# Nanobody variants against small ribosomal subunit protein bS20

The target is small ribosomal subunit protein bS20 from unclassified Gammaproteobacteria.

Target sequence: MANTKQAEKRNRQNEKNRQNNKWQISRMRTAIKNVRLQIAAKDYAESMNAFKIATSFIDRLESKGKIHCNTAARLKSRLNAAIKALLPVADAS

Starting nanobody, numbered sequentially like the target: DVQLQESGGGLVQAGGSLRLSCAASGSISEMLLVGWWRQAPGKEREFVARILLAEDTDLADSVKGRFTISIDSAENTLALQMNRLKPEDTAVYYCFARYDDDYWGQGTQVTVSS

Predicted starting complex, target first:
Amino acid sequence: MANTKQAEKRNRQNEKNRQNNKWQISRMRTAIKNVRLQIAAKDYAESMNAFKIATSFIDRLESKGKIHCNTAARLKSRLNAAIKALLPVADAS
Amino acid sequence: DVQLQESGGGLVQAGGSLRLSCAASGSISEMLLVGWWRQAPGKEREFVARILLAEDTDLADSVKGRFTISIDSAENTLALQMNRLKPEDTAVYYCFARYDDDYWGQGTQVTVSS
Repeated sequence: MANTKQAEKRNRQNEKNRQNNKWQISRMRTAIKNVRLQIAAKDYAESMNAFKIATSFIDRLESKGKIHCNTAARLKSRLNAAIKALLPVADAS
Repeated sequence: DVQLQESGGGLVQAGGSLRLSCAASGSISEMLLVGWWRQAPGKEREFVARILLAEDTDLADSVKGRFTISIDSAENTLALQMNRLKPEDTAVYYCFARYDDDYWGQGTQVTVSS
């Protein structure tokens, strides 16, 4: 009984943390989805803009320890490579 | 909130194969990260394989080329296909999910006899 008030505070904080985690994951997922949408539209400039936004969310989750640094780097590298593939090979023509 | 249940463990001879499955109570495709860790007797739990955002796959160096991790969206299960098993793969294998919190399964024993 002595720490019931502290237990209730920890429960509220834990729930706020879970909701914040869910929110951050949802925001990152939406940002990455937008990168893929712009790639599908073949829009290099908008893909790069979307990629910068997605990178900020990925880096935030990495800094919070939710994504391992190697995993975050690989995800960003793969997205960047997909965007660069939009650049016209026809520049050589 | 998320409940994880592993299945498919057992005893197998070296060179054999096993397929582990993990059923989840929440939507696996919406989770940040799902994966497999393992713990051999007397050792620390170690990373085996994971999928980030239902698409970005990573495997431990010791299992690359032998293990494959996948999500079955229709069944809402995470799978680990383990081929060319070695005695050093003997461990309890744990399903893991990261979403609003971190969740672990109870584990399933894999024993590889030489």

All structures and outcomes are computed rather than measured, with each effect inferred by comparing predicted interfaces.

## D56S

The D56S mutation in the nanobody's CDR2 is predicted to weaken binding greatly. In the starting design, Asp56 forms salt bridges with the target's Arg74 and Arg78, whereas the serine variant cannot be placed reliably on the target. A short, neutral hydroxyl is probably a poor substitute for a carboxylate beside these arginines.

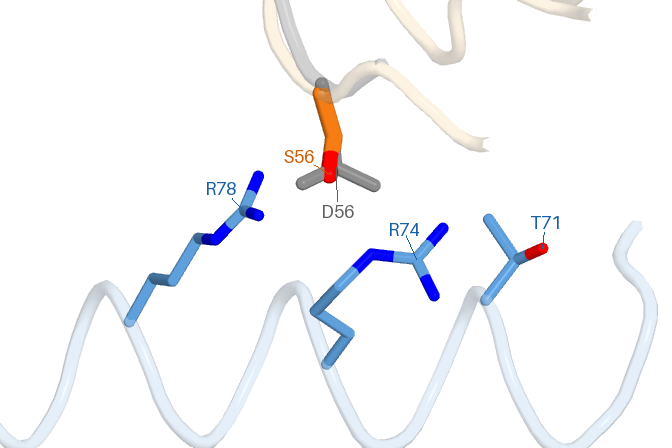
D56S laid onto the earlier design's pose near target Thr71, Arg74 and Arg78, with the old side chain gray, the new one orange and target residues blue. These views use one predicted model apiece and draw its polar contacts as dashes; some don't hold up in repeat predictions, and the text doesn't count them.

## L32E

The calculation strongly disfavors L32E in CDR1. Leu32 rests against the target's Ile25, Lys66 and Ile67, and with glutamate the binding mode becomes uncertain. Although a lysine is nearby, the two isoleucines make this a largely hydrophobic site, where burying a charge is likely to be costly.

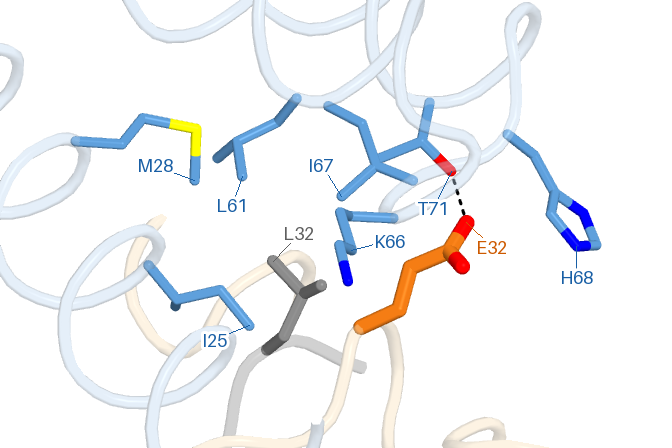
L32E with target Ile25, Met28, Lys66, Ile67 and neighboring residues.

## R98K

In CDR3, R98K is predicted to diminish binding. Arg98 hydrogen-bonds to the backbone of target Gly65 and Lys66 and lies against Lys66. The lysine variant retains the charge but yields no dependable model of the complex, suggesting that this target loop needs the reach and spread of hydrogen-bond donors that arginine provides.

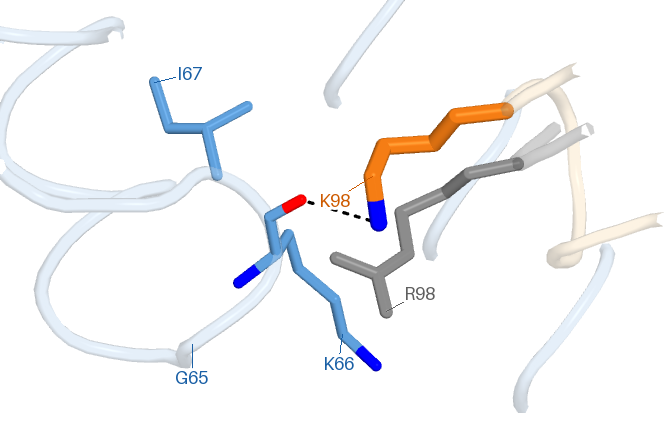
R98K beside target Gly65, Lys66 and Ile67.

## R50H

R50H in CDR2 is predicted to strengthen binding, and this variant becomes the best design so far. Arg50 hydrogen-bonds to target Thr71, while His50 makes only light contact with Thr71 and Arg74. The contacts alone do not explain the gain. One possibility is that a mostly neutral histidine relieves repulsion from the target's Arg74.

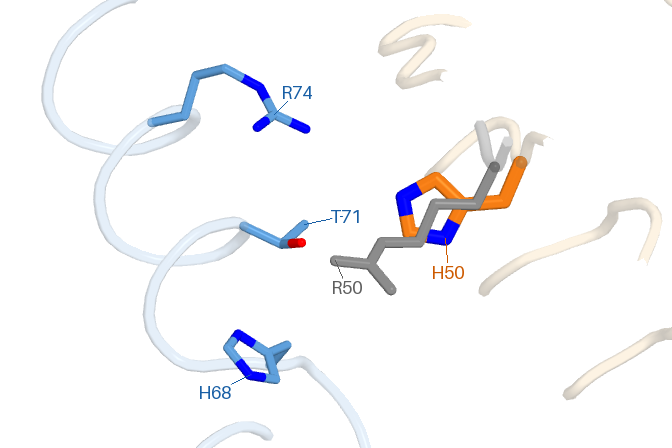
R50H near target His68, Thr71 and Arg74.

## Y103L

With His50 carried forward, Y103L in CDR3 is predicted to cause a large loss of binding. Tyr103 has no persistent contact with the target, yet the leucine variant lacks a reliable placement. No lost contact accounts for this, though the tyrosine may support the shape of CDR3.

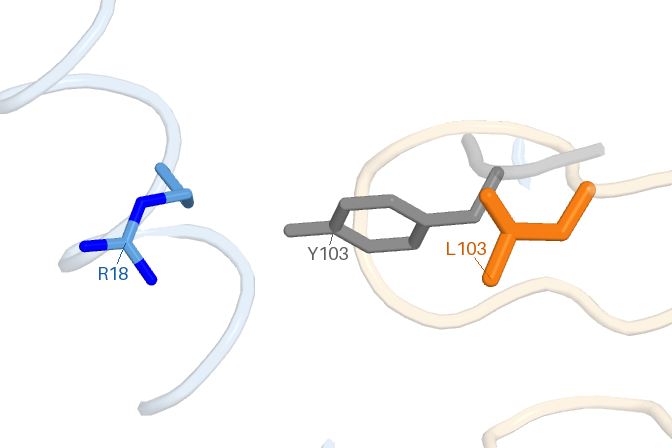
Y103L shown with target Arg18.

## E55Y

E55Y in CDR2 leaves predicted binding essentially unchanged and is not retained. Glu55 forms a salt bridge with target Arg36, whereas Tyr55 lies against Arg36 and Leu75. Elsewhere, the nanobody's Asp56 gains contact with Leu75, and its Thr57 gains a backbone hydrogen bond to target Arg78. These additions may roughly offset the lost charge pair.

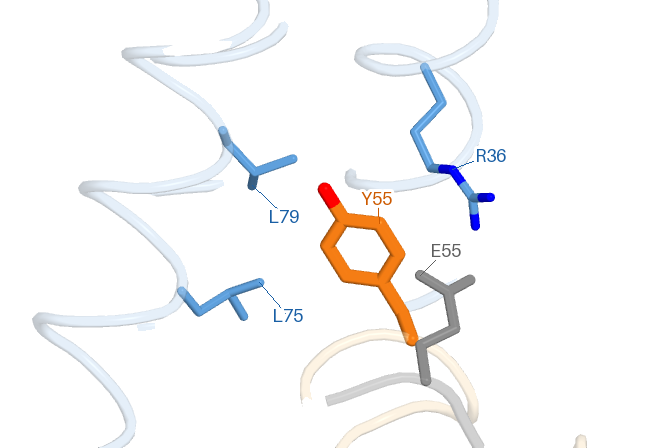
E55Y with target Arg36, Leu75 and Leu79.

## L53D

Binding is predicted to fall sharply with L53D in CDR2. Leu53 sits against target Met28 and Arg29, and the aspartate variant has no well-defined binding mode. The site appears to need nonpolar contact with the methionine and the arginine's hydrocarbon stem more than it needs an opposite charge.

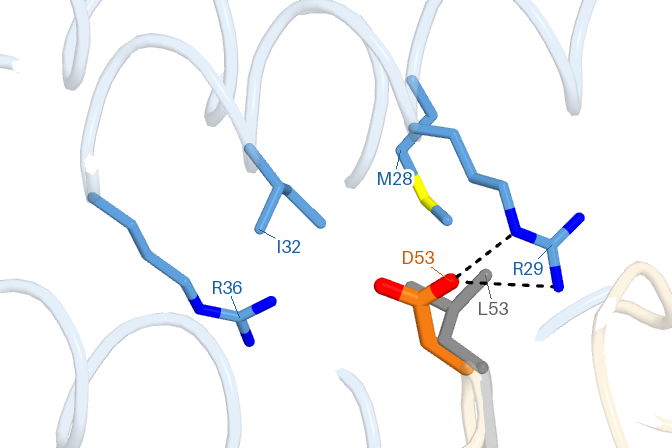
L53D among target Met28, Arg29, Ile32 and Arg36.

## D100N

D100N in CDR3 is disfavored by the calculation. Asp100 contacts target Arg18 and Lys22 and makes a backbone hydrogen bond to Asn21. Asn100 keeps the Arg18 contact and the hydrogen bond but no longer meets Lys22. The amide probably gives up attraction to this basic patch without adding anything in return.

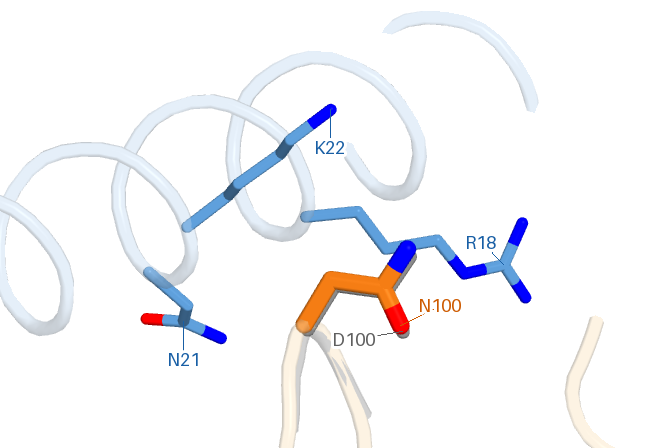
D100N beside target Arg18, Asn21 and Lys22.

## Y99D

The CDR3 mutation Y99D is predicted to diminish binding substantially. Tyr99 lies against target Lys22, and its replacement leaves the nanobody's position uncertain. Aspartate could in principle pair with the lysine, but the broad surface of the aromatic ring seems to matter more.

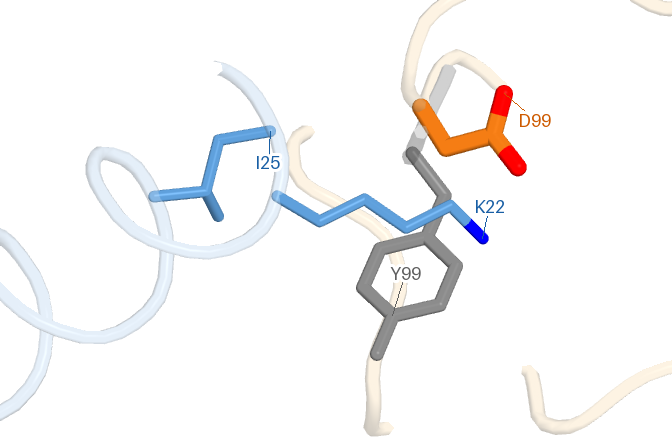
Y99D near target Lys22 and Ile25.

## R98Q

A large drop in predicted binding follows R98Q. In the best design so far, Arg98 rests on target Lys66 and hydrogen-bonds to its backbone, while Gln98 only grazes that residue. The nanobody also loses the contact of Leu32 with Lys66, that of Tyr99 with Lys22, and the backbone hydrogen bond from Asp100 to Asn21. Together with R98K, this suggests that arginine holds the surrounding interface in place.

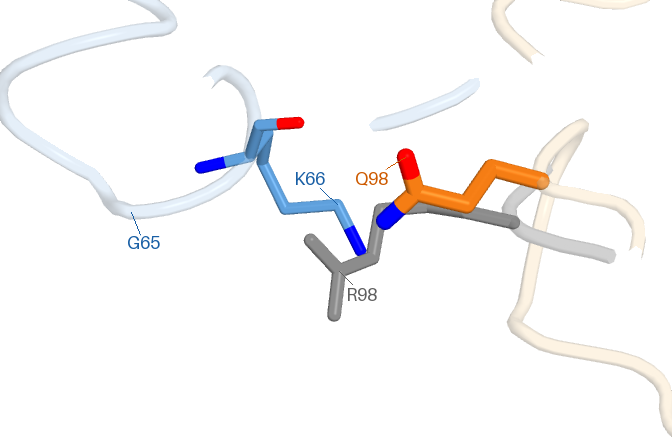
R98Q beside target Gly65 and Lys66.

## E30Y

The calculation is indifferent to E30Y in CDR1, so Glu30 stays. Both glutamate and tyrosine make a backbone hydrogen bond to target Arg29. An interaction through the main chain need not depend on the side chain, which probably explains the tolerance.

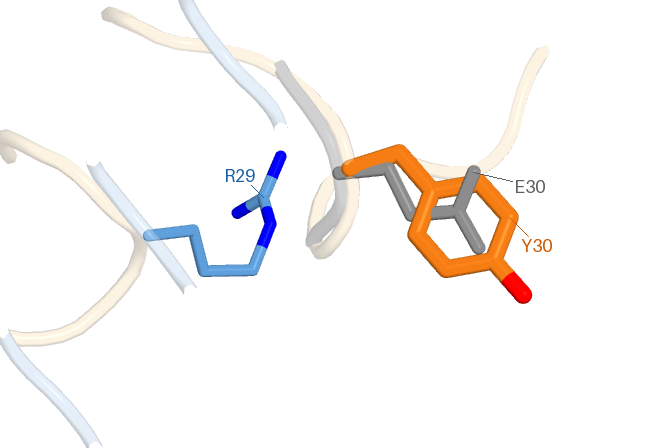
E30Y with target Arg29.

## L32V

L32V is predicted to weaken binding markedly. Leu32 spans target Ile25, Lys66 and Ile67, whereas the valine variant gives no trustworthy arrangement of the two chains. Valine is nonpolar but shorter and branches closer to the backbone. Taken with L32E, the result implies that the site requires both hydrophobicity and leucine's reach.

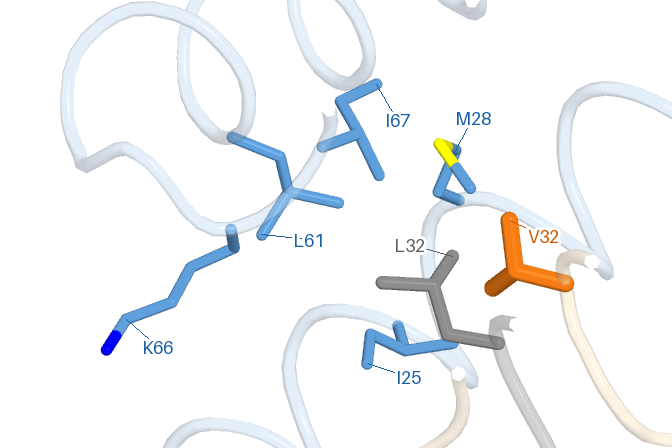
L32V with target Ile25, Met28, Leu61, Lys66 and Ile67.

## E55F

E55F makes no appreciable difference to predicted binding and is not carried forward. The salt bridge from Glu55 to target Arg36 gives way to contacts between the phenyl ring and Ile32, Arg36 and Leu75. As with tyrosine, nonpolar contact appears to be an even trade for charge pairing here.

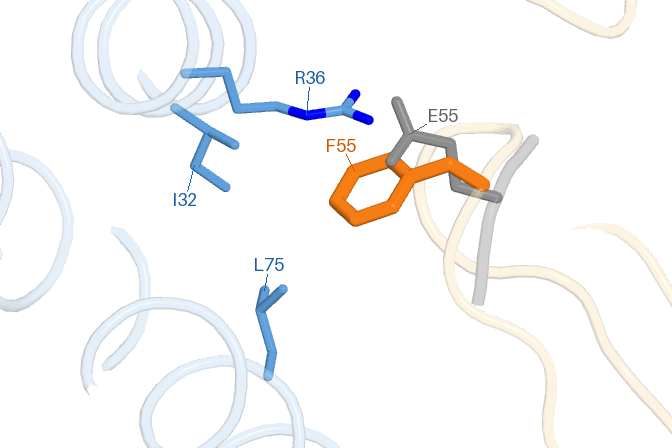
E55F among target Ile32, Arg36 and Leu75.

## D100L

D100L is predicted to boost binding and joins His50 in the best design so far. Leu100 lies along target Arg18, Asn21 and Lys22, without the backbone hydrogen bond that Asp100 made to Asn21. Because asparagine was disfavored, the gain probably comes from leucine's nonpolar surface meeting the stems of these side chains, rather than from removing the charge.

Other contacts shift too. The nanobody's Asp56 exchanges its salt bridge with target Arg78 for one with Arg36 and meets Leu75, while Thr57 gains a backbone hydrogen bond to Arg78. Nanobody Arg98 and Tyr99 lose their close fit against Lys66 and Lys22, respectively.

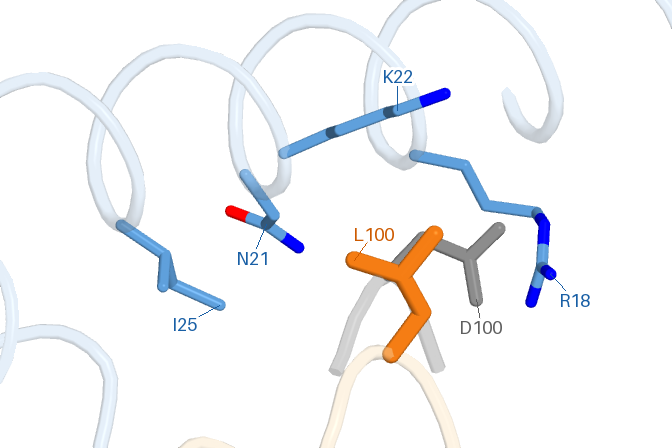
D100L beside target Arg18, Asn21, Lys22 and Ile25.

## D101T

The neighboring CDR3 mutation D101T is predicted to weaken binding. Asp101 forms a salt bridge with target Arg18, whereas Thr101 makes no lasting contact with the target. The shortfall is most simply attributed to the missing charge pair.

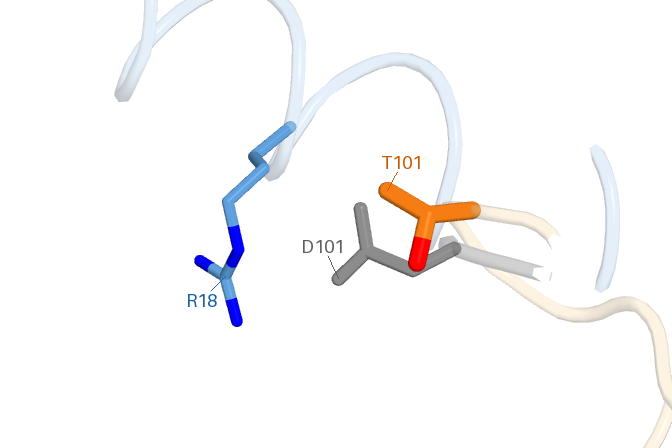
D101T with target Arg18.

## L53W

L53W is heavily disfavored by the calculation. Leu53 fits against target Met28 and Arg29, but the tryptophan variant cannot be positioned with confidence. The indole ring may be too bulky for the space. With aspartate also disfavored, the site seems to prefer a nonpolar side chain of moderate size.

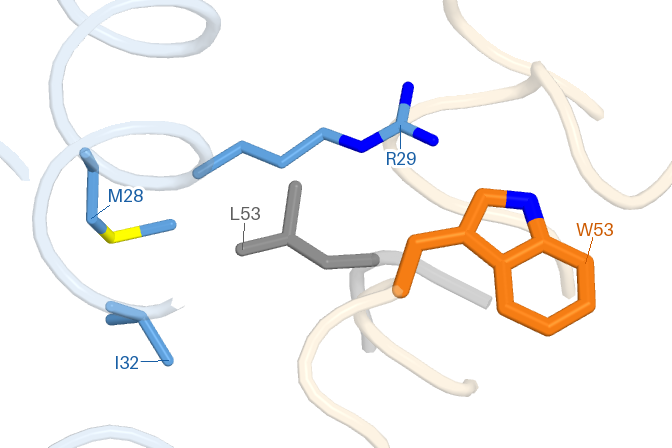
L53W near target Met28, Arg29 and Ile32.

## Y99D in the Leu100 background

Applied to the design carrying Leu100, Y99D is again predicted to weaken binding greatly. Tyr99 now rests on target Ile25, while Asp99 only brushes Arg18, Asn21 and Ile25.

Elsewhere, nanobody Glu30 and Asp56 gain salt bridges with target Lys22 and Arg78, respectively, and Leu32 reaches target Leu61. Asp56 loses its contact with Leu75, Thr57 its backbone hydrogen bond to Arg78, and Asp58 its salt bridge with Arg78. The new interactions apparently cannot make up for these losses and the missing ring.

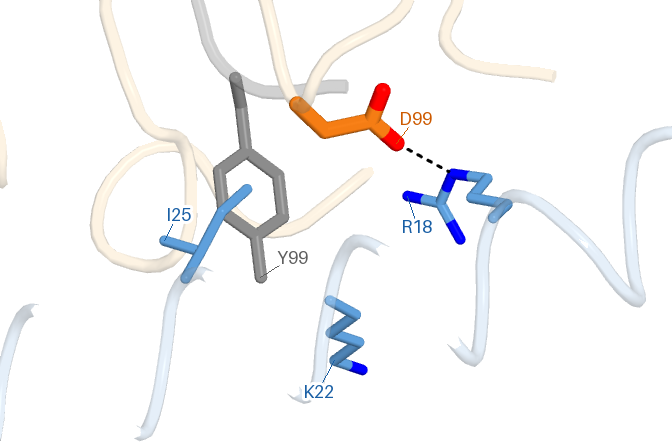
Y99D with target Arg18, Lys22 and Ile25.

## Y99N

Y99N is predicted to diminish binding by a wide margin. In place of tyrosine's close contact with target Ile25, Asn99 makes only glancing contact with Ile25 and Lys66. Nanobody Leu100 gains a backbone hydrogen bond to Lys66, and Ser29 loses one to target Arg29. Since a neutral amide is also strongly disfavored, loss of the ring is a likelier cause at this position than added charge.

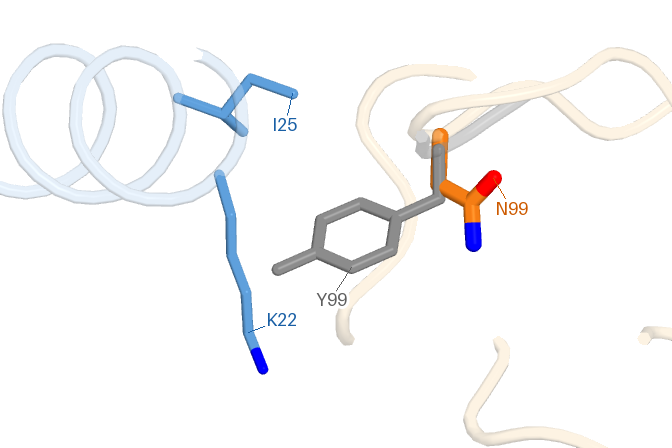
Y99N near target Lys22 and Ile25.

## D58F

The calculation favors D58F in CDR2, and the mutation is kept. Asp58 forms salt bridges with target Arg74 and Arg78, whereas Phe58 lies across Thr71, Arg74, Leu75 and Arg78. Nanobody Arg98 also regains its hydrogen bond to the backbone of target Gly65, while Glu55 loses its salt bridge with Arg36. The ring plausibly suits this helix because it can cover the leucine as well as the flanking arginines.

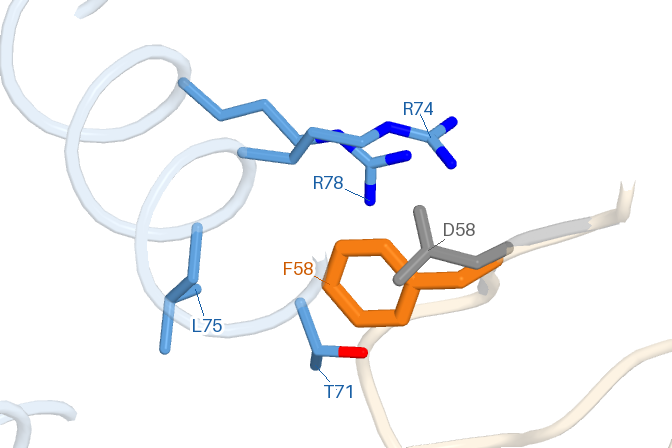
D58F with target Thr71, Arg74, Leu75 and Arg78.

## Final design

The best design overall combines R50H, D58F and D100L. It has a confidently modelled interface and is predicted to bind far more strongly than the starting nanobody.

Final sequence: DVQLQESGGGLVQAGGSLRLSCAASGSISEMLLVGWWRQAPGKEREFVAHILLAEDTFLADSVKGRFTISIDSAENTLALQMNRLKPEDTAVYYCFARYLDDYWGQGTQVTVSS

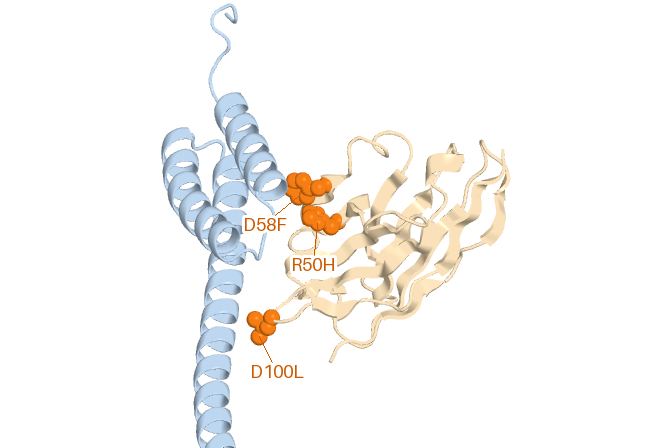
The whole final complex, with the target pale blue, the nanobody pale orange and the side chains that differ from the start as orange spheres.

## What the target wants from a binder

Although the target surface is rich in arginine and lysine, the predictions favor well-fitted nonpolar side chains at many nanobody positions. Leu32 meets target Ile25, Lys66 and Ile67, Leu53 meets Met28 and Arg29, and Tyr99 meets Ile25. Leu100 and Phe58 are both preferred to aspartate, covering the target's Arg18 to Lys22 and Thr71 to Arg78 stretches, respectively. Leu52, which was not varied, contacts target Ile67 and Leu75.

Charged residues are favored at specific points. Nanobody Asp101 pairs with target Arg18, Asp56 pairs with Arg36 in the final model, and Arg98 hydrogen-bonds to the backbone of Gly65 and Lys66. Histidine is preferred to arginine at position 50, where it hydrogen-bonds to target Thr71 in the final model. Positions 30 and 55 tolerate the aromatic residues tried, without benefit.

The predictions argue against acidic residues at positions 32, 53 and 99, a shorter side chain at 32, a much bulkier one at 53, and asparagine at 99 or 100. They also disfavor small neutral replacements for Asp56 and Asp101, lysine or glutamine for Arg98, and leucine for Tyr103, even though that tyrosine makes no steady contact with the target.